How does a protein grip a loop that mixes greasy side chains with charged ones? The target is a helix-turn-helix domain-containing protein from Negativicutes. At this site, prolines, valines and an isoleucine offer nonpolar surface, while the arginines beside them need water or polar partners. Every effect on binding described here, like every structure, is computed rather than measured.

Target sequence: MKFTDVMTTKEAAAIWGRSQVGIKQLCTGLQGRPPRLIVDVECRKSGGTWLVTKAGMTRLYGEPEE

The binder is a nanobody, numbered sequentially along its chain rather than by an antibody scheme.

Starting sequence: EVQLVESGGGLVQAGDSLRLSCTASGRLSSGYLMAWFRQAPGKEREFVSVISTGDGRTDYADSVRGRFSISADSAKNTVYLQMNSLKPEDTAVYYCAVTGLYYDDDDGEYEWKTHWGQGTQVTVSS

The two are predicted to dock like this:
Amino acid sequence: MKFTDVMTTKEAAAIWGRSQVGIKQLCTGLQGRPPRLIVDVECRKSGGTWLVTKAGMTRLYGEPEE
Amino acid sequence: EVQLVESGGGLVQAGDSLRLSCTASGRLSSGYLMAWFRQAPGKEREFVSVISTGDGRTDYADSVRGRFSISADSAKNTVYLQMNSLKPEDTAVYYCAVTGLYYDDDDGEYEWKTHWGQGTQVTVSS
């Protein structure tokens, strides 16, 4: 596993061109809906910050566009 | 505490189909995710498929898209993975996982947590 395989929601937002709040909601869910990322596998809260995996983001949105 | 029981694994020939089942018992939140992962010897556990029970959304790993189909029977708290056109590279232990919302007494908050089954072996001979 490489350090580039895990990133913050802010980093993922920049890479995939999405809002940071939107990326966070993939981890926390929204209004009773479950998260879209699998907690403990594709995301985890660490020190008050959500971390997401490249694998999880790629599963949902594909490789980031240039 | 949620407990998961997987079934349906076995030994089959390339091109065959199998249907895996995973039944959850215990307390489940009103909305939860059920997923299948697999782990071949010497490899990391990899995502196979997921279904969200709240909205019915599904997703698949690219390596299985078009061959595998995930579905749920809410009345039985059961999720199925229909595996068609099996290949030797599908050989792995398949794990069911459920992600649900649980109250953490220590924090006084609801948290999403993932529980795993013990796994069921699928072996596809060439």

Initially, the binder's framework residues Phe37, Phe47 and Trp116, with Val50 of CDR2, cover the target's Ile38 and Val41. Its three CDR loops reach the target's Thr28, Arg59 and the stretch from Arg33 to Asp40. Each variant is compared with its parent, the best design so far.

## Variant 1: positions 57 and 99

We begin with Arg57→Asp + Thr99→Ile. The binder's Arg57, in CDR2, lies against the target's Arg36 and near its Arg33, all positively charged. Thr99, in CDR3, touches the target's Val39. Predicted affinity comes out far behind the parent's, and the starting design stays. No reliable binding arrangement emerges, so any benefit from reversing the charge cannot be seen.

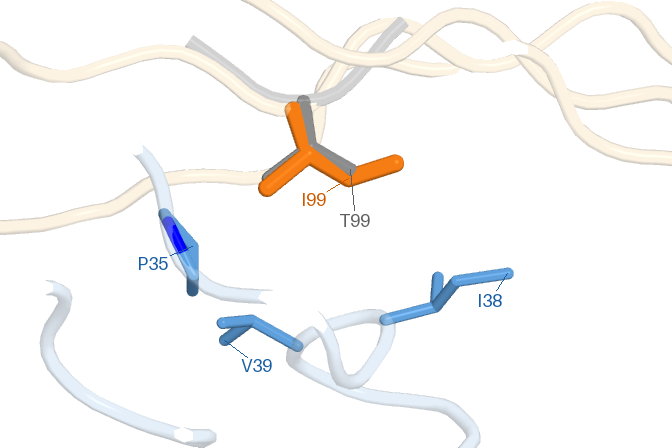
Thr99→Ile near the target's Pro35, Ile38 and Val39, with the old side chain gray, the new one orange and target residues blue. In every panel, a dashed line is a polar contact in that particular model; only those that persist from model to model count as bonds in the text.

## Variant 2: positions 32 and 99

In Tyr32→Ala + Thr99→Ile, the CDR1 tyrosine has no lasting target contact, while the threonine meets the target's Val39. In summary, the prediction is a large setback. Again the complex is uncertain. Suspicion falls on the shared isoleucine, which may crowd a snug position, though it is not tested alone.

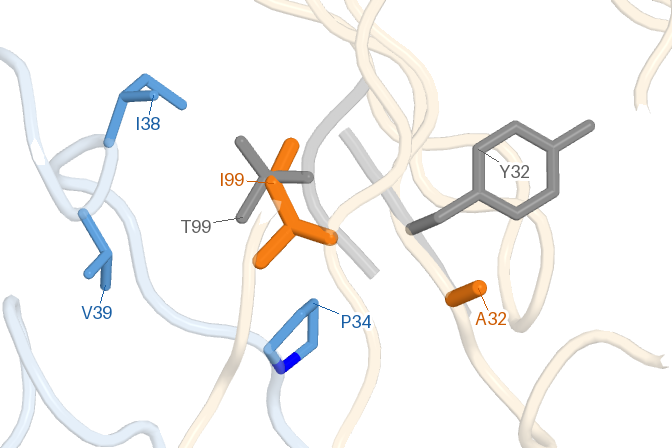
Tyr32→Ala + Thr99→Ile near the target's Pro34, Ile38 and Val39.

## Variant 3: positions 52 and 54

Ser52→Asn + Gly54→Tyr alters CDR2, where the serine only grazes the target's Pro34 and the glycine makes no regular contact. Modelled binding seems stronger than the parent's, and both mutations are carried forward.

Both new residues rest against Pro34. Tyr54 also lies along the target's Arg33 and hydrogen-bonds to it, and the binder's Trp112 now reaches that arginine too. Aromatic rings suit proline and arginine surfaces, so broader coverage plausibly helps, but the credit belongs to the pair.

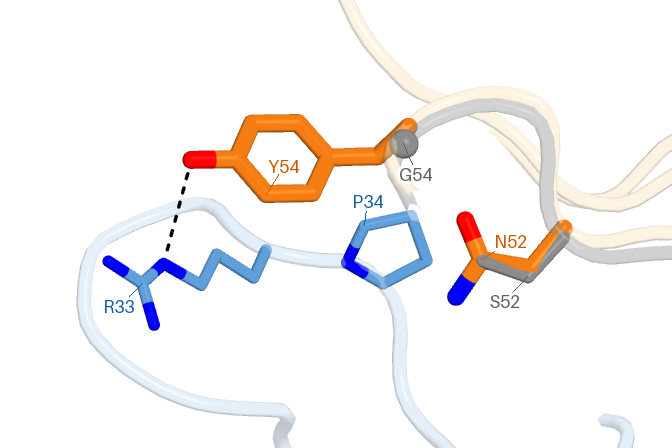
Ser52→Asn + Gly54→Tyr beside the target's Arg33 and Pro34.

## Variant 4: positions 33 and 54

Next comes Leu33→Val + Tyr54→Asn. The binder's Leu33, in CDR1, covers the target's Pro34 and Pro35, while Tyr54 engages its Arg33 and Pro34. Computed affinity falls behind, so variant 3 remains the parent. Both smaller residues retain only Pro34, suggesting that they are too short to cover the loop.

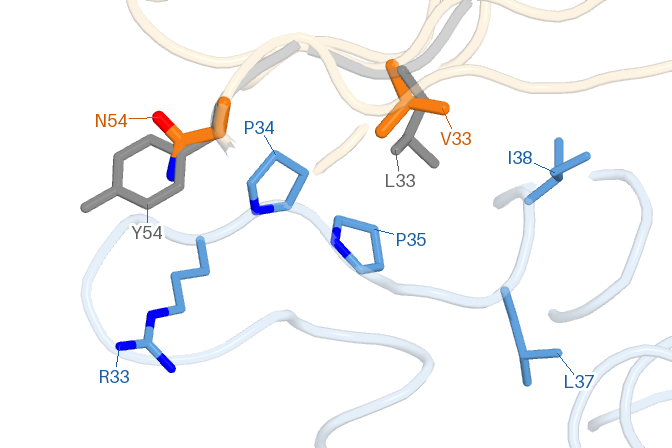
Leu33→Val + Tyr54→Asn with the target's Arg33, Pro34, Pro35, Leu37 and Ile38.

## Variant 5: positions 33 and 99

Leu33→Met + Thr99→Asp replaces the binder's contacts with the target's two prolines and Val39. The predicted result is a major setback, with no trustworthy placement of the binder. Burying a carboxylate against valine would be costly, although methionine's different shape could also contribute.

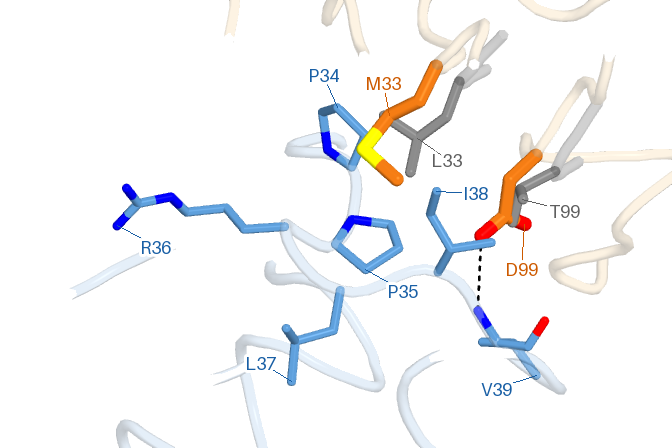
Leu33→Met + Thr99→Asp beside the target's loop from Pro34 to Val39.

## Variant 6: positions 59 and 112

Consider Asp59→Trp + Trp112→Met. The binder's Asp59, in CDR2, forms a salt bridge with the target's Arg59. Trp112, in CDR3, hydrogen-bonds to the target's Thr28 backbone and spreads over Thr28, Gly32 through Pro35, and Val39. Binding is expected to be weaker than the parent's.

Trp59 touches the target's Arg59 and Leu60 and hydrogen-bonds to the Arg59 backbone, but cannot pair charges. Met112 keeps only Thr28, Pro35 and Val39, without the hydrogen bond. The binder's Leu33 and Asn52 leave Pro34, Leu33 gains the target's Arg36 and Leu37, and Thr114 loses its backbone hydrogen bond to the target's Asp40. The new contacts apparently do not repay these losses.

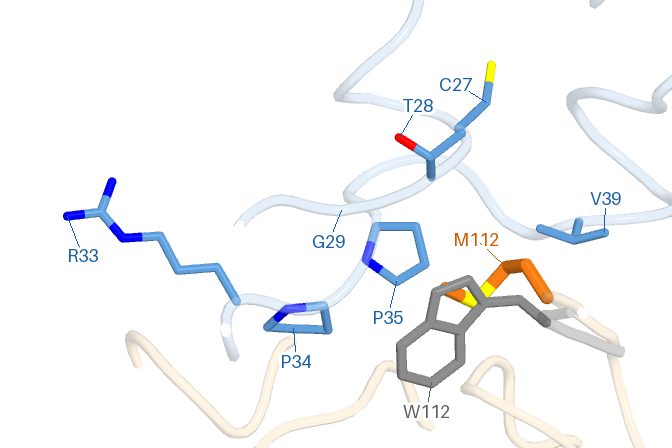
Trp112→Met with target residues including Thr28, Arg33, Pro34, Pro35 and Val39.

## Variant 7: positions 59 and 99

Asp59→Glu + Thr99→Ile lengthens the acid paired with the target's Arg59 and replaces the threonine on its Val39. Predicted affinity comes out well behind, and the binding geometry is unresolved. Since glutamate preserves the charge, the recurring isoleucine is the likelier cause.

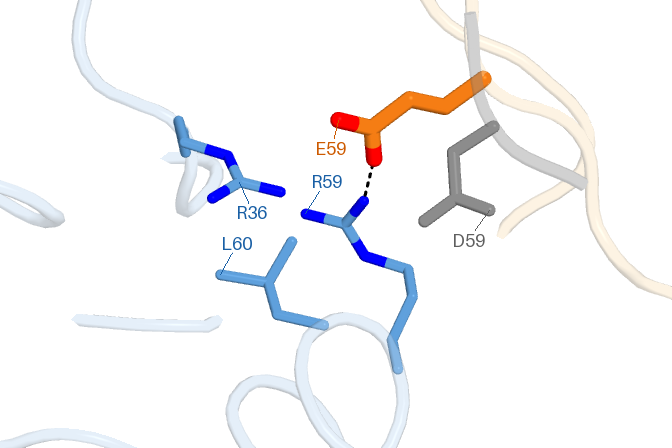
Asp59→Glu near the target's Arg36, Arg59 and Leu60.

## Variant 8: positions 50 and 99

Val50→Trp + Thr99→Tyr puts aromatic rings where small binder residues meet the target's Ile38 and Val39, respectively. This amounts to a severe predicted setback. No dependable complex forms in the model, perhaps because one or both rings lack room.

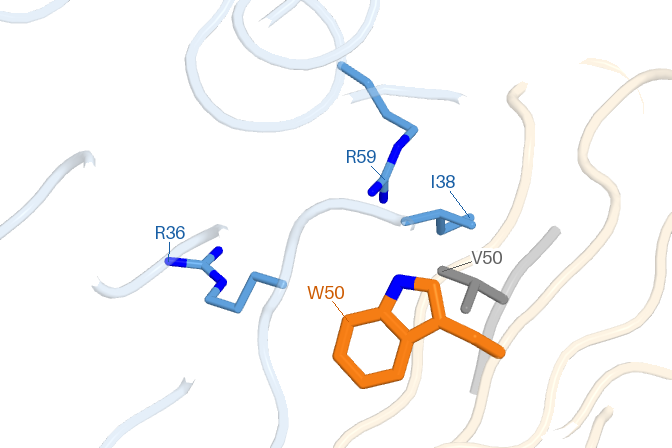
Val50→Trp near the target's Arg36, Ile38 and Arg59.

## Variant 9: positions 102 and 111

Tyr102→Glu + Glu111→Gln changes two CDR3 residues, neither consistently touching the target. Computed binding strength seems higher than the parent's, so both mutations join those of variant 3. The new residues also stay clear of the target, and contacts do not explain the gain. Net charge is unchanged, but the loop's conformational preferences might differ.

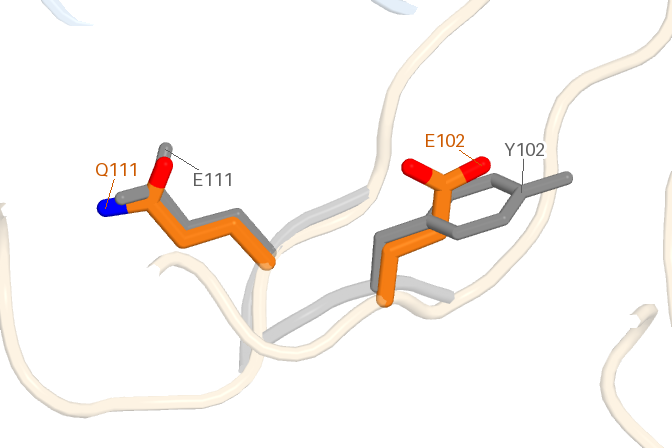
Tyr102→Glu + Glu111→Gln, with no target residue close enough to draw.

## Variant 10: positions 33 and 54

In Leu33→Arg + Tyr54→Leu, the original leucine touches the target's Pro34, Pro35 and now Ile38, while the tyrosine holds its Arg33 and Pro34. Modelled affinity trails far behind that of variant 9. The binder has no convincing position. A positive charge probably suits this nonpolar patch among arginines poorly, and losing the ring may add to the cost.

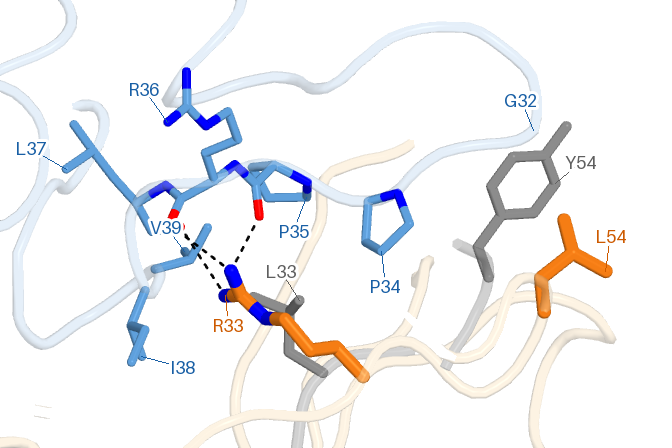
Leu33→Arg + Tyr54→Leu with the target's Gly32 and Pro34 through Val39.

## Variant 11: positions 54 and 59

Tyr54→Glu + Asp59→Phe replaces the binder's ring on the target's Arg33 and Pro34, and its acid at the target's Arg59. The prediction is a large step back.

Glu54 touches Pro34 but forms no salt bridge with Arg33, and Phe59 merely leans on Arg59. The binder's Asn52, Trp112 and Thr114 lose contact with the target's Pro34, Val39 and Asp40, respectively. An acid placed near an arginine seems no substitute for an established pair.

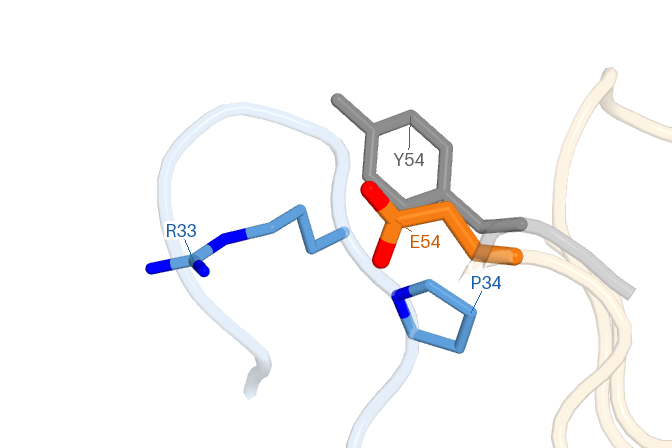
Tyr54→Glu beside the target's Arg33 and Pro34.

## Variant 12: positions 30 and 100

Ser30→Asp + Gly100→Asn alters CDR1 and CDR3 residues that lack persistent target contacts. Predicted binding is stronger than the parent's, and both mutations are kept. Neither new residue engages the target, so the cause is unclear. Added negative charge might complement the arginines from afar, or replacing glycine might stiffen CDR3.

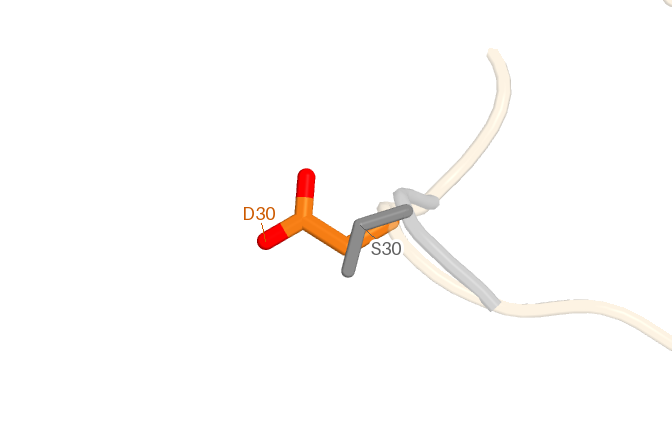
Ser30→Asp, with no target residue near enough to appear.

## Variant 13: positions 31 and 33

Gly31→Asp + Leu33→Phe changes a CDR1 glycine that brushes the target's Pro34 and the leucine covering both prolines. Expected affinity comes out far behind that of variant 12, with no settled docking arrangement. Phenylalanine may be too bulky, or the loop may need glycine's backbone freedom.

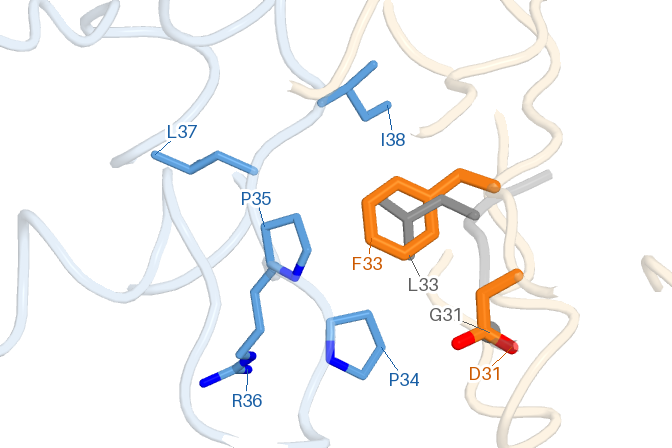
Gly31→Asp + Leu33→Phe beside the target's loop from Pro34 to Ile38.

## Variant 14: positions 52 and 54

Asn52→Tyr + Tyr54→Val moves the aromatic ring along CDR2. In the parent, both residues touch the target's Pro34, and Tyr54 also meets its Arg33, now without the hydrogen bond. The computed outcome is a setback.

Tyr52 contacts the target's Arg36 and hydrogen-bonds to its backbone, Arg57 regains contact there, and Val54 retains only Arg33. Meanwhile, the binder's Leu33 loses the target's Pro35, and Trp112 loses Thr28 and Val39. Trading nonpolar coverage for Arg36 appears unfavorable.

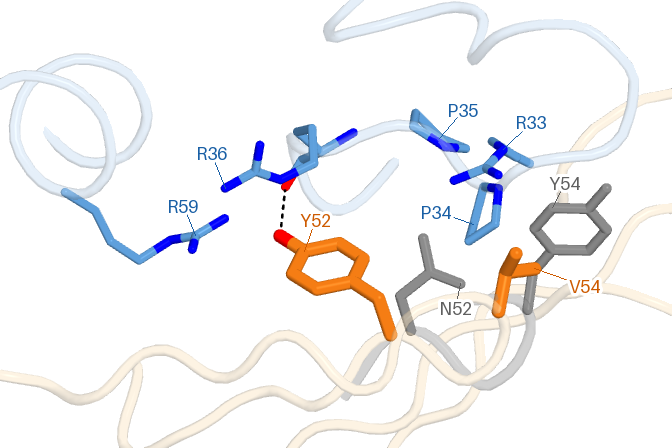
Asn52→Tyr + Tyr54→Val with the target's Arg33 through Arg36 and Arg59.

## Variant 15: positions 31 and 33

Gly31→Asn + Leu33→Asp makes polar the binder's glycine at the edge of the target's Pro34 and its leucine over Pro34 and Pro35. Modelled binding seems much weaker than the parent's, and no credible complex is found. Proline rings cannot compensate a carboxylate for lost water, though removing glycine may also matter.

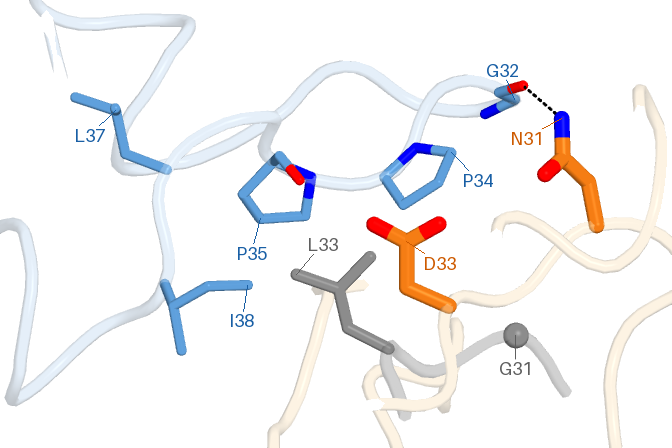
Gly31→Asn + Leu33→Asp with the target's Gly32, Pro34, Pro35, Leu37 and Ile38.

## Variant 16: positions 57 and 59

Arg57→Thr + Asp59→Glu removes the binder's positive charge near the target's Arg36 and extends the acid paired with its Arg59. Predicted affinity comes out behind, and the parent stays. Thr57 makes no stable contact, while Glu59 forms salt bridges with both arginines. This looks attractive, so the contacts leave the decline unexplained.

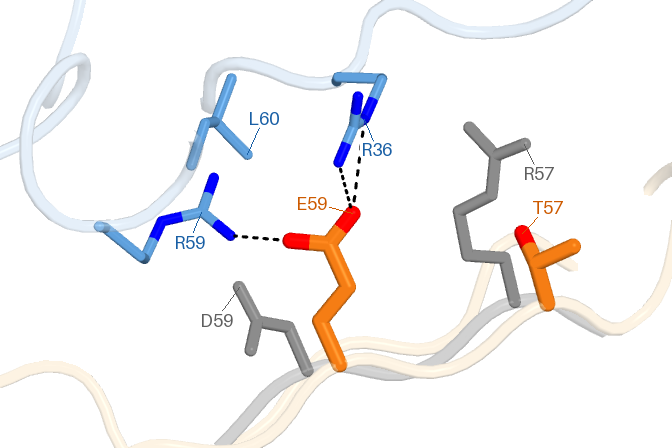
Arg57→Thr + Asp59→Glu near the target's Arg36, Arg59 and Leu60.

## What the predictions favor

The best design is variant 12, carrying Ser30→Asp + Ser52→Asn + Gly54→Tyr + Gly100→Asn + Tyr102→Glu + Glu111→Gln. It is predicted to bind far better than the start, with moderate confidence in its interface.

Final sequence: EVQLVESGGGLVQAGDSLRLSCTASGRLSDGYLMAWFRQAPGKEREFVSVINTYDGRTDYADSVRGRFSISADSAKNTVYLQMNSLKPEDTAVYYCAVTNLEYDDDDGEYQWKTHWGQGTQVTVSS

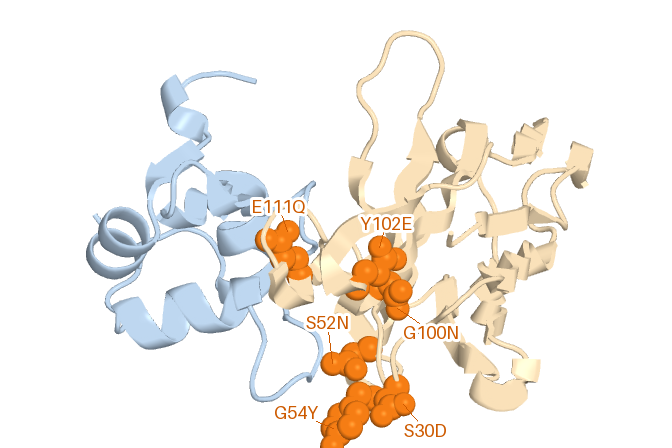
The final complex, with the target pale blue, the binder pale orange and side chains that differ from the start as orange spheres.

The predictions favor broad coverage of the target's proline-containing loop: a medium-sized nonpolar leucine at binder position 33, a compact asparagine at 52 beside an aromatic tyrosine at 54, and tryptophan's wide ring and hydrogen-bond donor at 112. Small Val50 and Thr99 suit the target's Ile38 and Val39, and a short acid, Asp59, suits its Arg59. The framework aromatics over the target's Ile38 and Val41, and Thr114's hydrogen bonds to the backbone of Val39 and with Asp40, complete the interface but are never varied.

The predictions disfavor charge at binder positions 33 and 99, extra bulk at 50 and 99, replacing Gly31, and giving up the rings at 54 and 112 or the salt bridge at 59. Positions outside the interface are worth exploring, whereas removing the like charge at 57 shows no benefit here. Because mutations always come in pairs, each preference for a single position remains an inference.